# Mutating a nanobody against a Tenacibaculum DUF4174 protein

The nanobody covered one face of a helix and the neighbouring loop surface of its target, a DUF4174 domain-containing protein from an unclassified Tenacibaculum. All structures and outcomes here were computed, and none was checked by experiment.

Target sequence: MKNTVLIILFLAGIHQMFSQELDLPEYEWKNRVVLIITNGNSSLRKQQLYELHSSLREFEERKLAFFEIQPQRYRRISLKLKTENQDNWIYSEQPYEKYKSKKSKFKVLLIGLDGGIKNKRTKKIFTQKELFSIIDGMPMRRRELKRNH

Starting nanobody: EVQLVESGGGLVQAGDSLRLSCTASGRNLNFVAMAWFRQAPGKEREFVSVIDYIDDSTDYADSVRGRFSISADSAKNTVYLQMNSLKPEDTAVYYCAVAQKIKSMDLSLPSVYDHWGQGTQVTVSS

Predicted complex (target, then binder):
């Protein structure tokens, strides 16, 4: 009885911890993913976020999902800029520890549909034009474009 | 069209608090920023505070930092300005403003904002 109750409480705690983790495999073959990993409120962070918010349709057409990851929290960035409340962060250290840069407080990763890292930046942002150019050169993107034409 | 209605203004004594509200109604209520400006008689409209929905931050003019607090209730399409420790120099008409498009990263510029409220008077006597 005592050991059974302890095991149940432990498993419940583990389940709650997993539900707060960022699970990128869930996005494989559904979305291309951009991870914006930041520690602090740098000019690069602001520039990257502003760069992403001006071409929502073009990003959706390319199946992009955007995440911001900070040391103790992460969020999915809404491309519609509609927020139901201002506290949309999930508090977890796991994503930052997994994706952080050892040397930089700013890092952006571009992840393809296959879950593979396709490009990385630590000292400059990805512009919209650069993201479109990189994605439009991918084999799966070329296949998407042929079906639409 | 977006319409903004401010409320909560009035006459108060120095040291008092007031809470202003601004409710948005109409079409296309997806904003990149919501801000408060103020205009004292004979002066230019000046920036007070902003919620930046792009970088999930707030900012304040130096003259009000630490005394004023901006917040929002997106379900009600409402932004608030909590004004504490009011001073006579805070006397002004307070305007709510919203931006629907990115025009500049400098959100203190009135030209960034697409829609404005009619204003609510705040008078602080000594």
């Amino acid at each position: 009885m005592k050991n059974t109750v302890l095991i149940i409480l432990f498993l419940a705690g583990i389940h709650q911890m997993f539900s707060q983790e960022l699970d990128l495999p869930e996005y494989e073959w559904k979305n291309r993913v951009v991870l914006i990993i930041t520690n602090g409120n740098s000019s690069l962070r602001k520039q990257q976020l502003y760069e992403l918010h001006s071409s929502l349709r073009e990003f959706e057409e390319r199946k992009l999902a955007f995440f911001e990851i900070q040391p103790q929290r992460y969020r999915r960035i809404s491309l519609k800029l509609k927020t139901e409340n201002q506290d949309n962060w999930i508090y977890s250290e796991q994503p930052y520890e997994k994706y952080k840069s050892k040397k930089s407080k700013f890092k952006v990763l571009l992840i393809g549909l296959d879950g593979g890292i396709k490009n990385k930046r630590t000292k400059k942002i990805f512009t919209q034009k650069e993201l479109f150019s990189i994605i439009d050169g991918m084999p799966m993107r070329r296949r998407e474009l042929k079906r639409n034409h | 069209e977006v319409q903004l209605v401010e409320s909560g203004g009035g006459l108060v004594q120095a040291g008092d608090s007031l809470r202003l509200s601004c409710t948005a109604s109409g079409r296309n209520l997806n904003f990149v920023a919501m801000a408060w400006f103020r205009q004292a008689p004979g002066k230019e409209r000046e920036f007070v505070s902003v919620i930046d929905y792009i970088d999930d931050s707030t900012d304040y003019a130096d003259s009000v930092r630490g005394r004023f607090s901006i917040s929002a209730d997106s379900a009600k399409n409402t932004v608030y300005l909590q004004m504490n420790s009011l001073k006579p120099e805070d006397t002004a008409v307070y305007y709510c403003a919203v931006a629907q498009k990115i025009k500049s990263m400098d959100l203190s510029l009135p030209s960034v904002y697409d829609h404005w409220g009619q204003g609510t008077q705040v008078t602080v006597s000594s």

Residues are numbered sequentially along each chain, not by an antibody scheme. At the start, the binder's CDR2 lay against the helix: Asp52 hydrogen-bonded to target Tyr50, and Ile54 rested on target Leu49, Tyr50 and His53. From CDR3, Ile102 and Met105 also met the helix, while CDR1 reached target Leu81 and Lys82 in the loop. Each step mutated the best binder so far, called the template.

## Step 1

Asp52→Asn and Asp56→Trp, both in CDR2, came out far behind in the prediction. The aspartates had hydrogen-bonded to target Tyr50 and Trp89, respectively, and the variant had no reliable placement. Neutralizing one carboxylate and replacing the other with a bulky indole may have disrupted those bonds.

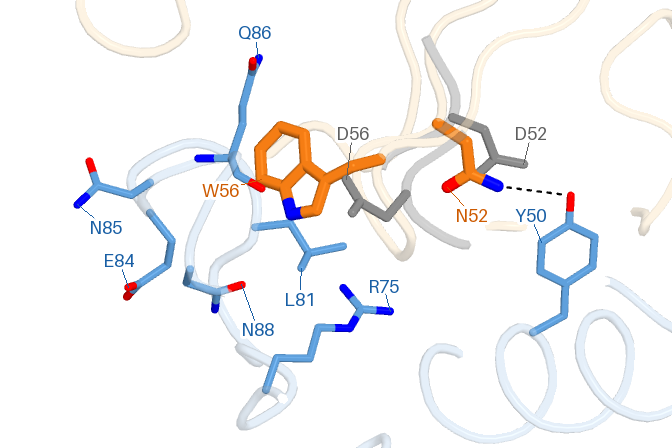
Asp52→Asn and Asp56→Trp near target Tyr50, Arg75 and Asn88, with old side chains gray, new ones orange and target residues blue. Only one of the repeated predictions is pictured each time, with dashes for its possible hydrogen bonds; the text goes by what most predictions agree on, which may be fewer bonds.

## Step 2

Leu29→Thr in CDR1 and Tyr53→Trp in CDR2 sharply decreased predicted affinity. Leu29 had made no lasting contact and Tyr53 had only grazed target Thr83, so the contacts did not explain why the variant failed to dock convincingly.

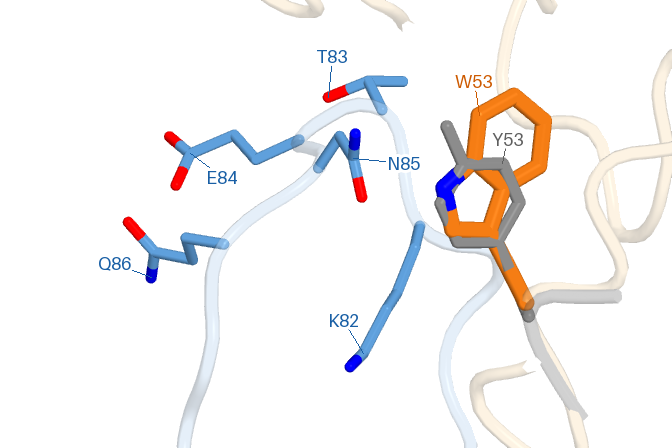
Tyr53→Trp beside target Lys82, Thr83 and Glu84.

## Step 3

Ile51→Leu and Tyr53→Phe in CDR2, with Ile102→Phe in CDR3, badly underperformed in silico. Only Ile102 had been substantially engaged, against target Tyr50 and His53. A rigid phenyl ring might have crowded those rings, but the new complex was too uncertain to tell.

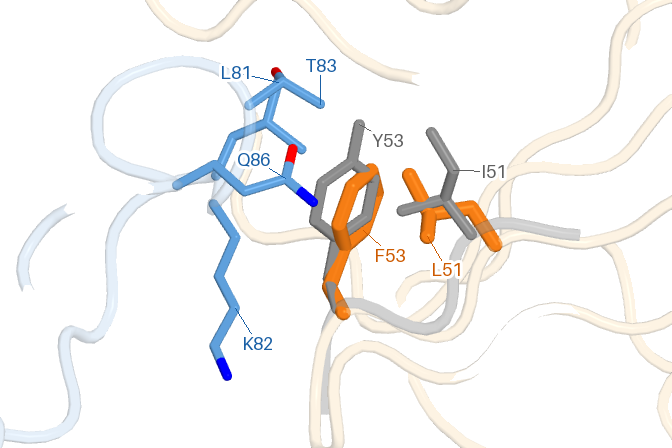
Tyr53→Phe and Ile51→Leu with target Leu81, Lys82 and Thr83.

## Step 4

With Phe31→Lys in CDR1 and Ile54→His in CDR2, the nanobody was predicted to bind much more weakly. Phe31 had brushed target Leu81, while Ile54 had covered target Leu49, Tyr50 and His53. No dependable pose remained, perhaps because polar replacements suited these largely nonpolar contacts poorly.

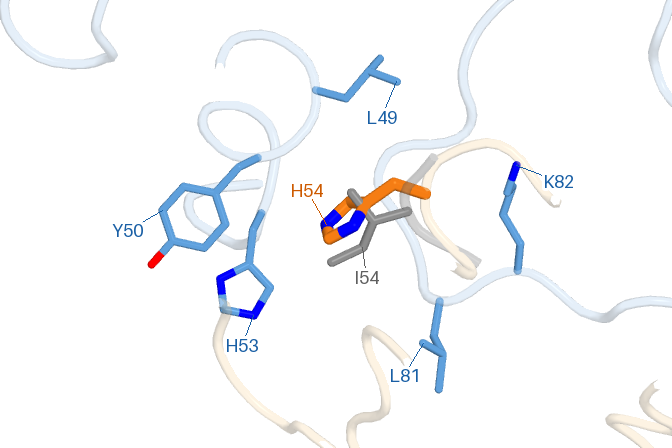
Ile54→His near target Leu49, Tyr50 and His53.

## Step 5

Ile54→Asn and Ile102→Leu were expected to reduce affinity greatly. Both isoleucines had leaned on target Tyr50 and His53, and without them the binding mode was unresolved. Asparagine introduced a polar amide and leucine moved a branch point; either could have spoiled the fit.

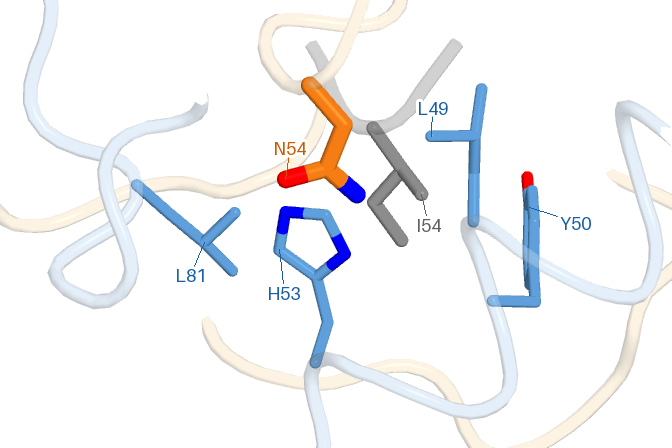
Ile54→Asn, laid onto the template's pose, with target Leu49, Tyr50 and His53.

## Step 6

The CDR2 pair Asp52→Glu and Ile54→His fell far behind in the prediction. Both original residues had contacted target Tyr50, and the variant could not be placed with confidence. Glutamate kept the charge but added a carbon, possibly overshooting the hydrogen bond, although histidine could equally have been responsible.

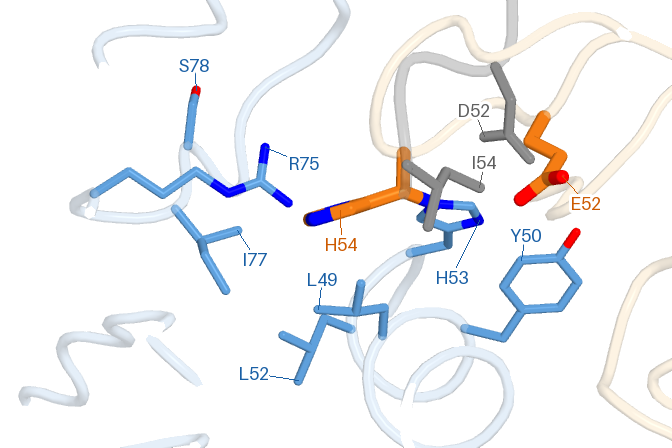
Ile54→His and Asp52→Glu with target Leu49, Tyr50, His53 and Arg75.

## Step 7

Predicted affinity dropped steeply with Phe31→Tyr and Ile54→Leu. Tyrosine added a hydroxyl to a ring that had skimmed target Leu81, and leucine reshaped the side chain facing the target helix. That such mild changes left no trustworthy pose suggested that hydrophobicity alone was not enough.

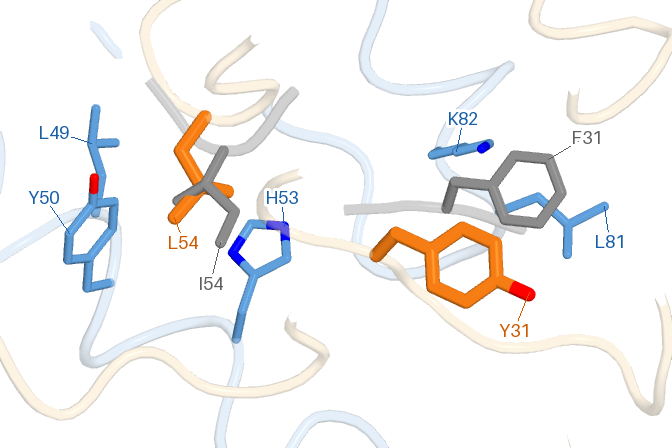
Ile54→Leu and Phe31→Tyr near target Tyr50, His53 and Leu81.

## Step 8

Phe31→Tyr, Tyr53→Phe and Ile54→Val underperformed heavily in silico. The aromatic residues had only lightly met the target loop, whereas valine removed a carbon from a side chain seated on the helix. Reduced packing was a plausible cause, though no clear complex emerged to show it.

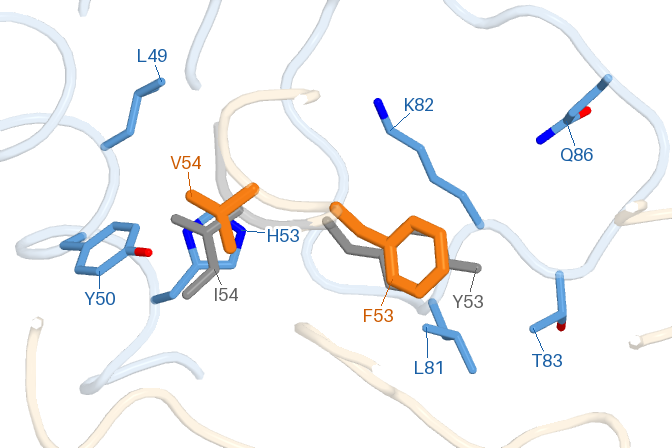
Ile54→Val and Tyr53→Phe with target Tyr50, His53 and Thr83.

## Step 9

A variant carrying Tyr53→Phe, Ile54→Val and Asp55→Asn in CDR2 was predicted to bind far more weakly. Its position on the target was uncertain. Asp55 had made a backbone hydrogen bond to target Arg45, which asparagine could in principle keep, so suspicion fell on the mutations shared with step 8.

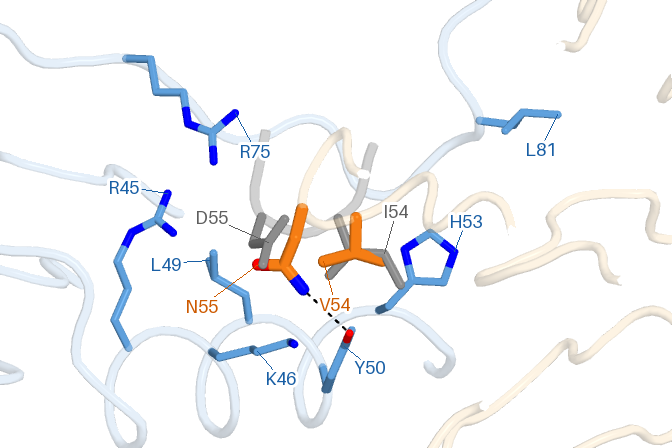
Ile54→Val and Asp55→Asn near target Arg45, Leu49 and Tyr50.

## Step 10

Ile54→Leu and Asp55→Tyr, with Leu107→Trp in CDR3, came out far behind in the prediction. Leu107 had just reached target Tyr50. Two large rings and a reshaped residue 54 may have overcrowded the helix face, but no credible pose was found. The starting design remained the template.

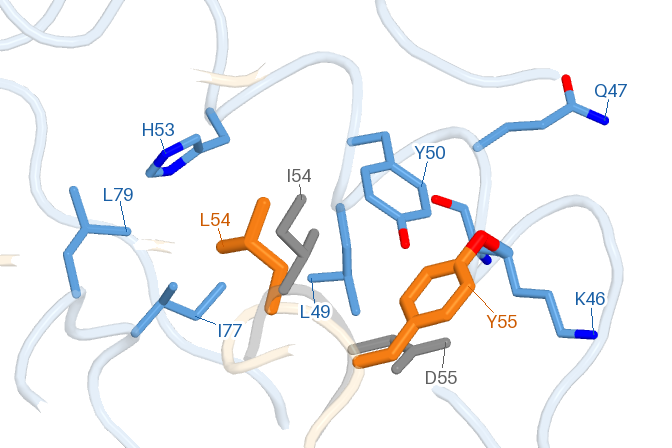
Ile54→Leu and Asp55→Tyr with target Lys46, Leu49 and Tyr50.

## Step 11

Asn28→Thr and Phe31→Tyr in CDR1, with Asp55→Val in CDR2, increased predicted affinity, and all three entered the template. Residue 28 still had no stable contact, and residue 31 still grazed target Leu81. Val55 kept the backbone bond to target Arg45 and added packing against target Lys46, Leu49 and Tyr50.

Trading a carboxylate for a nonpolar group on this carbon-rich surface seemed the likeliest benefit, though it was not isolated. The tolerance of Tyr31 also pointed to Ile54→Leu as the problem in step 7.

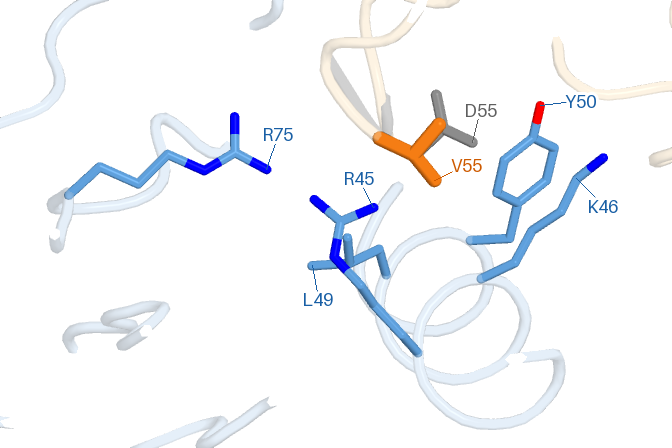
Asp55→Val among target Arg45, Lys46, Leu49 and Tyr50.

## Step 12

Ile54→Gly with Ile102→Leu was expected to reduce affinity severely. In the template, both isoleucines lay on the helix, and Ile54 also made a backbone hydrogen bond to target Arg75. The variant found no convincing pose. Glycine removed a packing side chain and probably loosened CDR2, while leucine's share remained unknown.

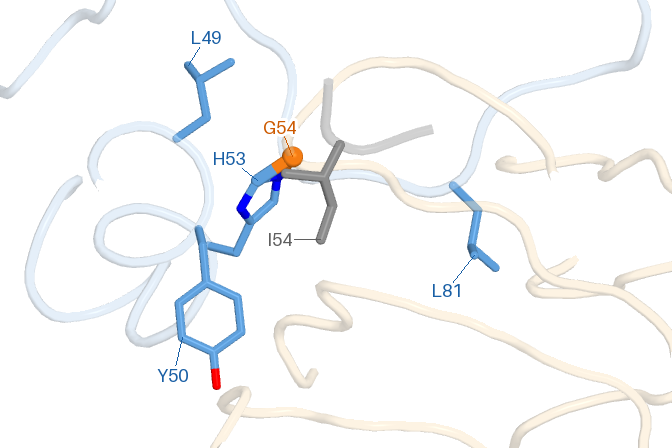
Ile54→Gly beside target Leu49, Tyr50 and His53.

## Step 13

Leu29→Thr and Leu107→Trp left predicted affinity essentially unchanged and were not kept. In CDR1, residue 29 went from brushing target Leu81, Lys82 and Thr83 to brushing only the last. Trp107 gained a hydrogen bond to target Tyr50, but binder Met105 lost its packing against target Lys46. These changes may have cancelled out.

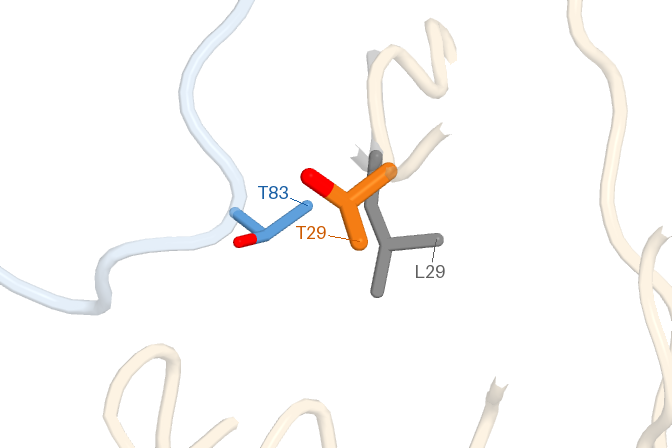
Leu29→Thr next to target Thr83.

## Step 14

Val32→Leu in CDR1 and Leu107→Gly in CDR3 came out about level in the prediction, so the template stood. The longer Leu32 settled against target Leu81, where valine had made only glancing contact with target His53 and Leu81. Gly107 gave up a faint contact with target Tyr50. Neither site appeared to demand one exact side chain.

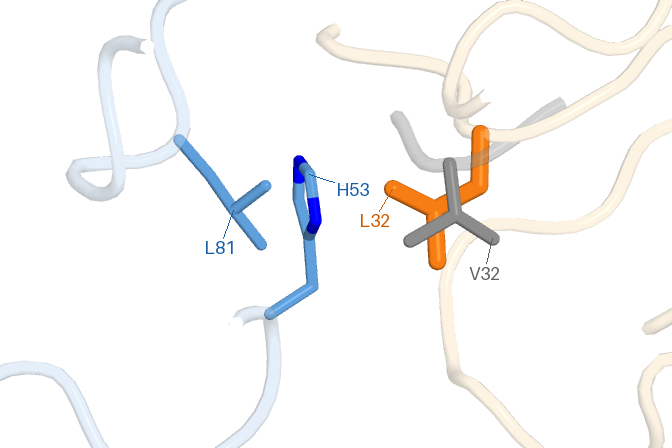
Val32→Leu with target His53 and Leu81.

## Step 15

Asp52→Ala, Tyr53→Phe and Ile54→Val greatly underperformed the template in silico. Tyr53 had no persistent contact at this stage, but alanine removed the carboxylate that had bonded to target Tyr50, and valine shortened a side chain on the helix. Either loss could account for the lack of a reliable complex.

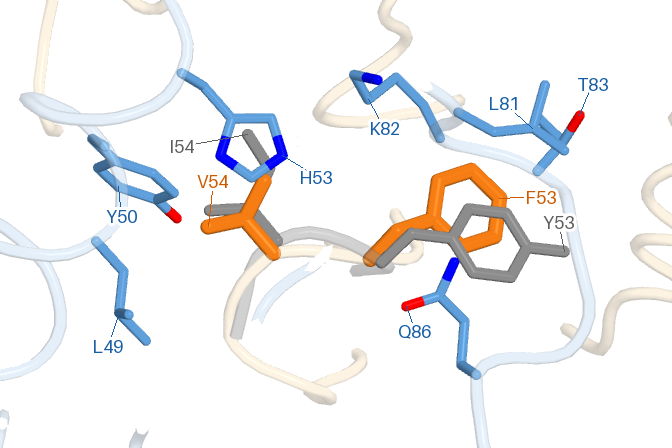
Ile54→Val and Tyr53→Phe near target Leu49, Tyr50, His53 and Leu81.

## Step 16

With Met34→Lys in CDR1 and Asp56→Glu in CDR2, the nanobody was predicted to bind more tightly, and it became the template. Glu56 kept the hydrogen bond to target Trp89 and added a salt bridge to target Arg75 on a strand, plausibly through its longer reach. Lys34 lightly touched target Glu84, whereas methionine had made no lasting contact.

Binder Tyr53 also gained packing and a hydrogen bond with target Glu84, and framework Ser74 gained a backbone bond to it, while binder Ile102 stopped packing against target His53. The two mutations' contributions could not be separated.

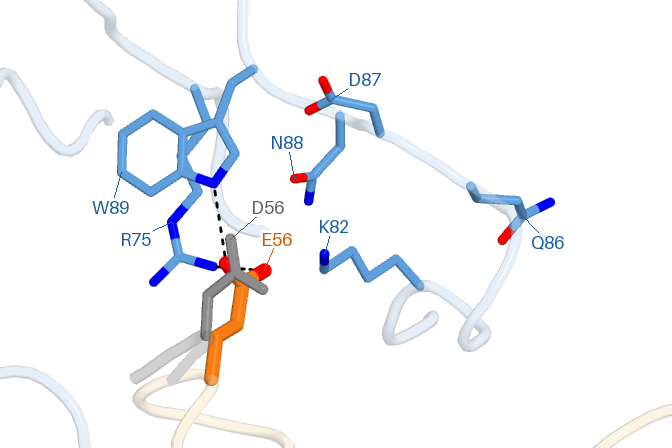
Asp56→Glu with target Arg75, Asn88 and Trp89.

## Step 17

Asn30→Trp, Ile54→Leu and Leu107→Tyr, one in each CDR, caused a large decrease in predicted affinity. Asn30 had skimmed target Lys80; Trp30 spread over target Leu81 through Glu84 and hydrogen-bonded to target His53. Leu54 retained isoleucine's contacts, and Tyr107 pressed against target Tyr50.

However, the binder shifted. Its Glu56 switched salt bridges from target Arg75 to Arg73, its Ser74 moved a backbone bond from target Glu84 to Asn85, and its Met105 lost a backbone bond to target Lys46. The added contacts apparently did not compensate for the displacement.

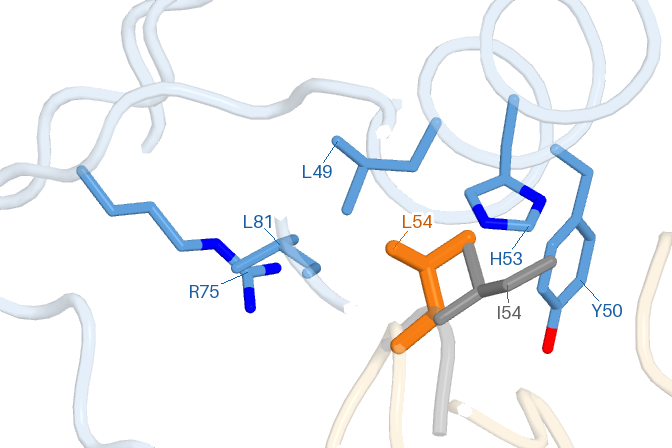
Ile54→Leu among target Leu49, Tyr50, His53 and Arg75.

## Step 18

Val55→Ile in CDR2 and Leu107→Ile in CDR3 outperformed the template in silico and were both kept. Ile55 preserved the backbone bond to target Arg45 and the packing against target Lys46, Leu49 and Tyr50, perhaps filling that space better with its extra carbon. Ile107 now rested on target Tyr50, which leucine had only grazed. Either mutation could have supplied the gain.

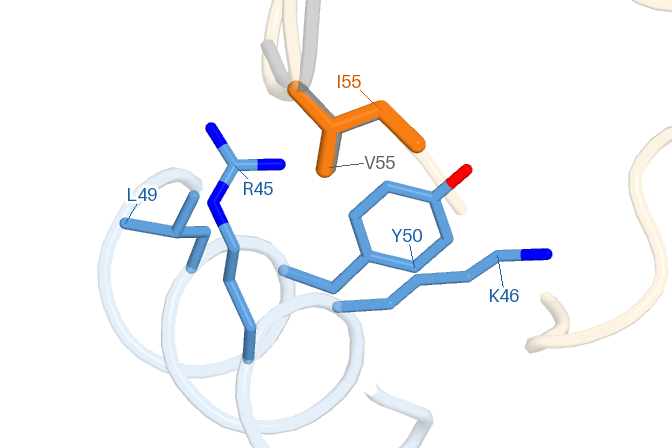
Val55→Ile beside target Arg45, Lys46, Leu49 and Tyr50.

## The final design

The best design came from step 18 and carried Asn28→Thr, Phe31→Tyr, Met34→Lys, Asp55→Ile, Asp56→Glu and Leu107→Ile. It came out far ahead of the start in the prediction, with a confidently modelled interface.

Final sequence: EVQLVESGGGLVQAGDSLRLSCTASGRTLNYVAKAWFRQAPGKEREFVSVIDYIIESTDYADSVRGRFSISADSAKNTVYLQMNSLKPEDTAVYYCAVAQKIKSMDISLPSVYDHWGQGTQVTVSS

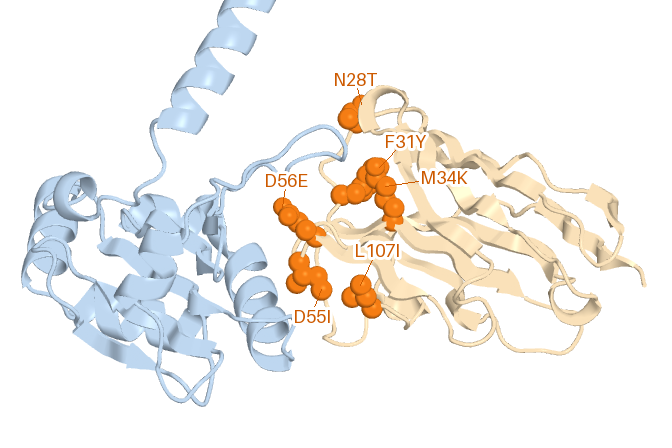
The final complex, with the target pale blue, the binder pale orange and side chains that differ from the start as orange spheres.

## What this target wants from a binder

The predictions favored aliphatic packing on the helix around target Tyr50, supplied by binder Ile54, Ile55, Ile102, Met105 and Ile107, with a hydrogen bond from Asp52. Valine and then isoleucine at position 55 accompanied gains, suggesting a preference for a branched nonpolar side chain. Position 107 was more permissive, accepting tryptophan or glycine in variants that came out about level.

Around that patch, the favored design used polar contacts: binder Glu56 reached target Arg75 and Trp89, and binder Tyr53 and Ser74 hydrogen-bonded to target Glu84. Binder Val32 added nonpolar contact with target His53 and Leu81.

The predictions argued against replacing binder Ile54, even with leucine or valine, and against changing binder Asp52, Tyr53 or Ile102. Every variant altered at those positions fell far behind, although none was mutated alone. They also disfavored a bulkier combination that gained contacts but moved the binder. The favored route kept that core intact and extended contacts from its neighbours, with a branched hydrophobic residue at position 55 and a longer acidic one at 56.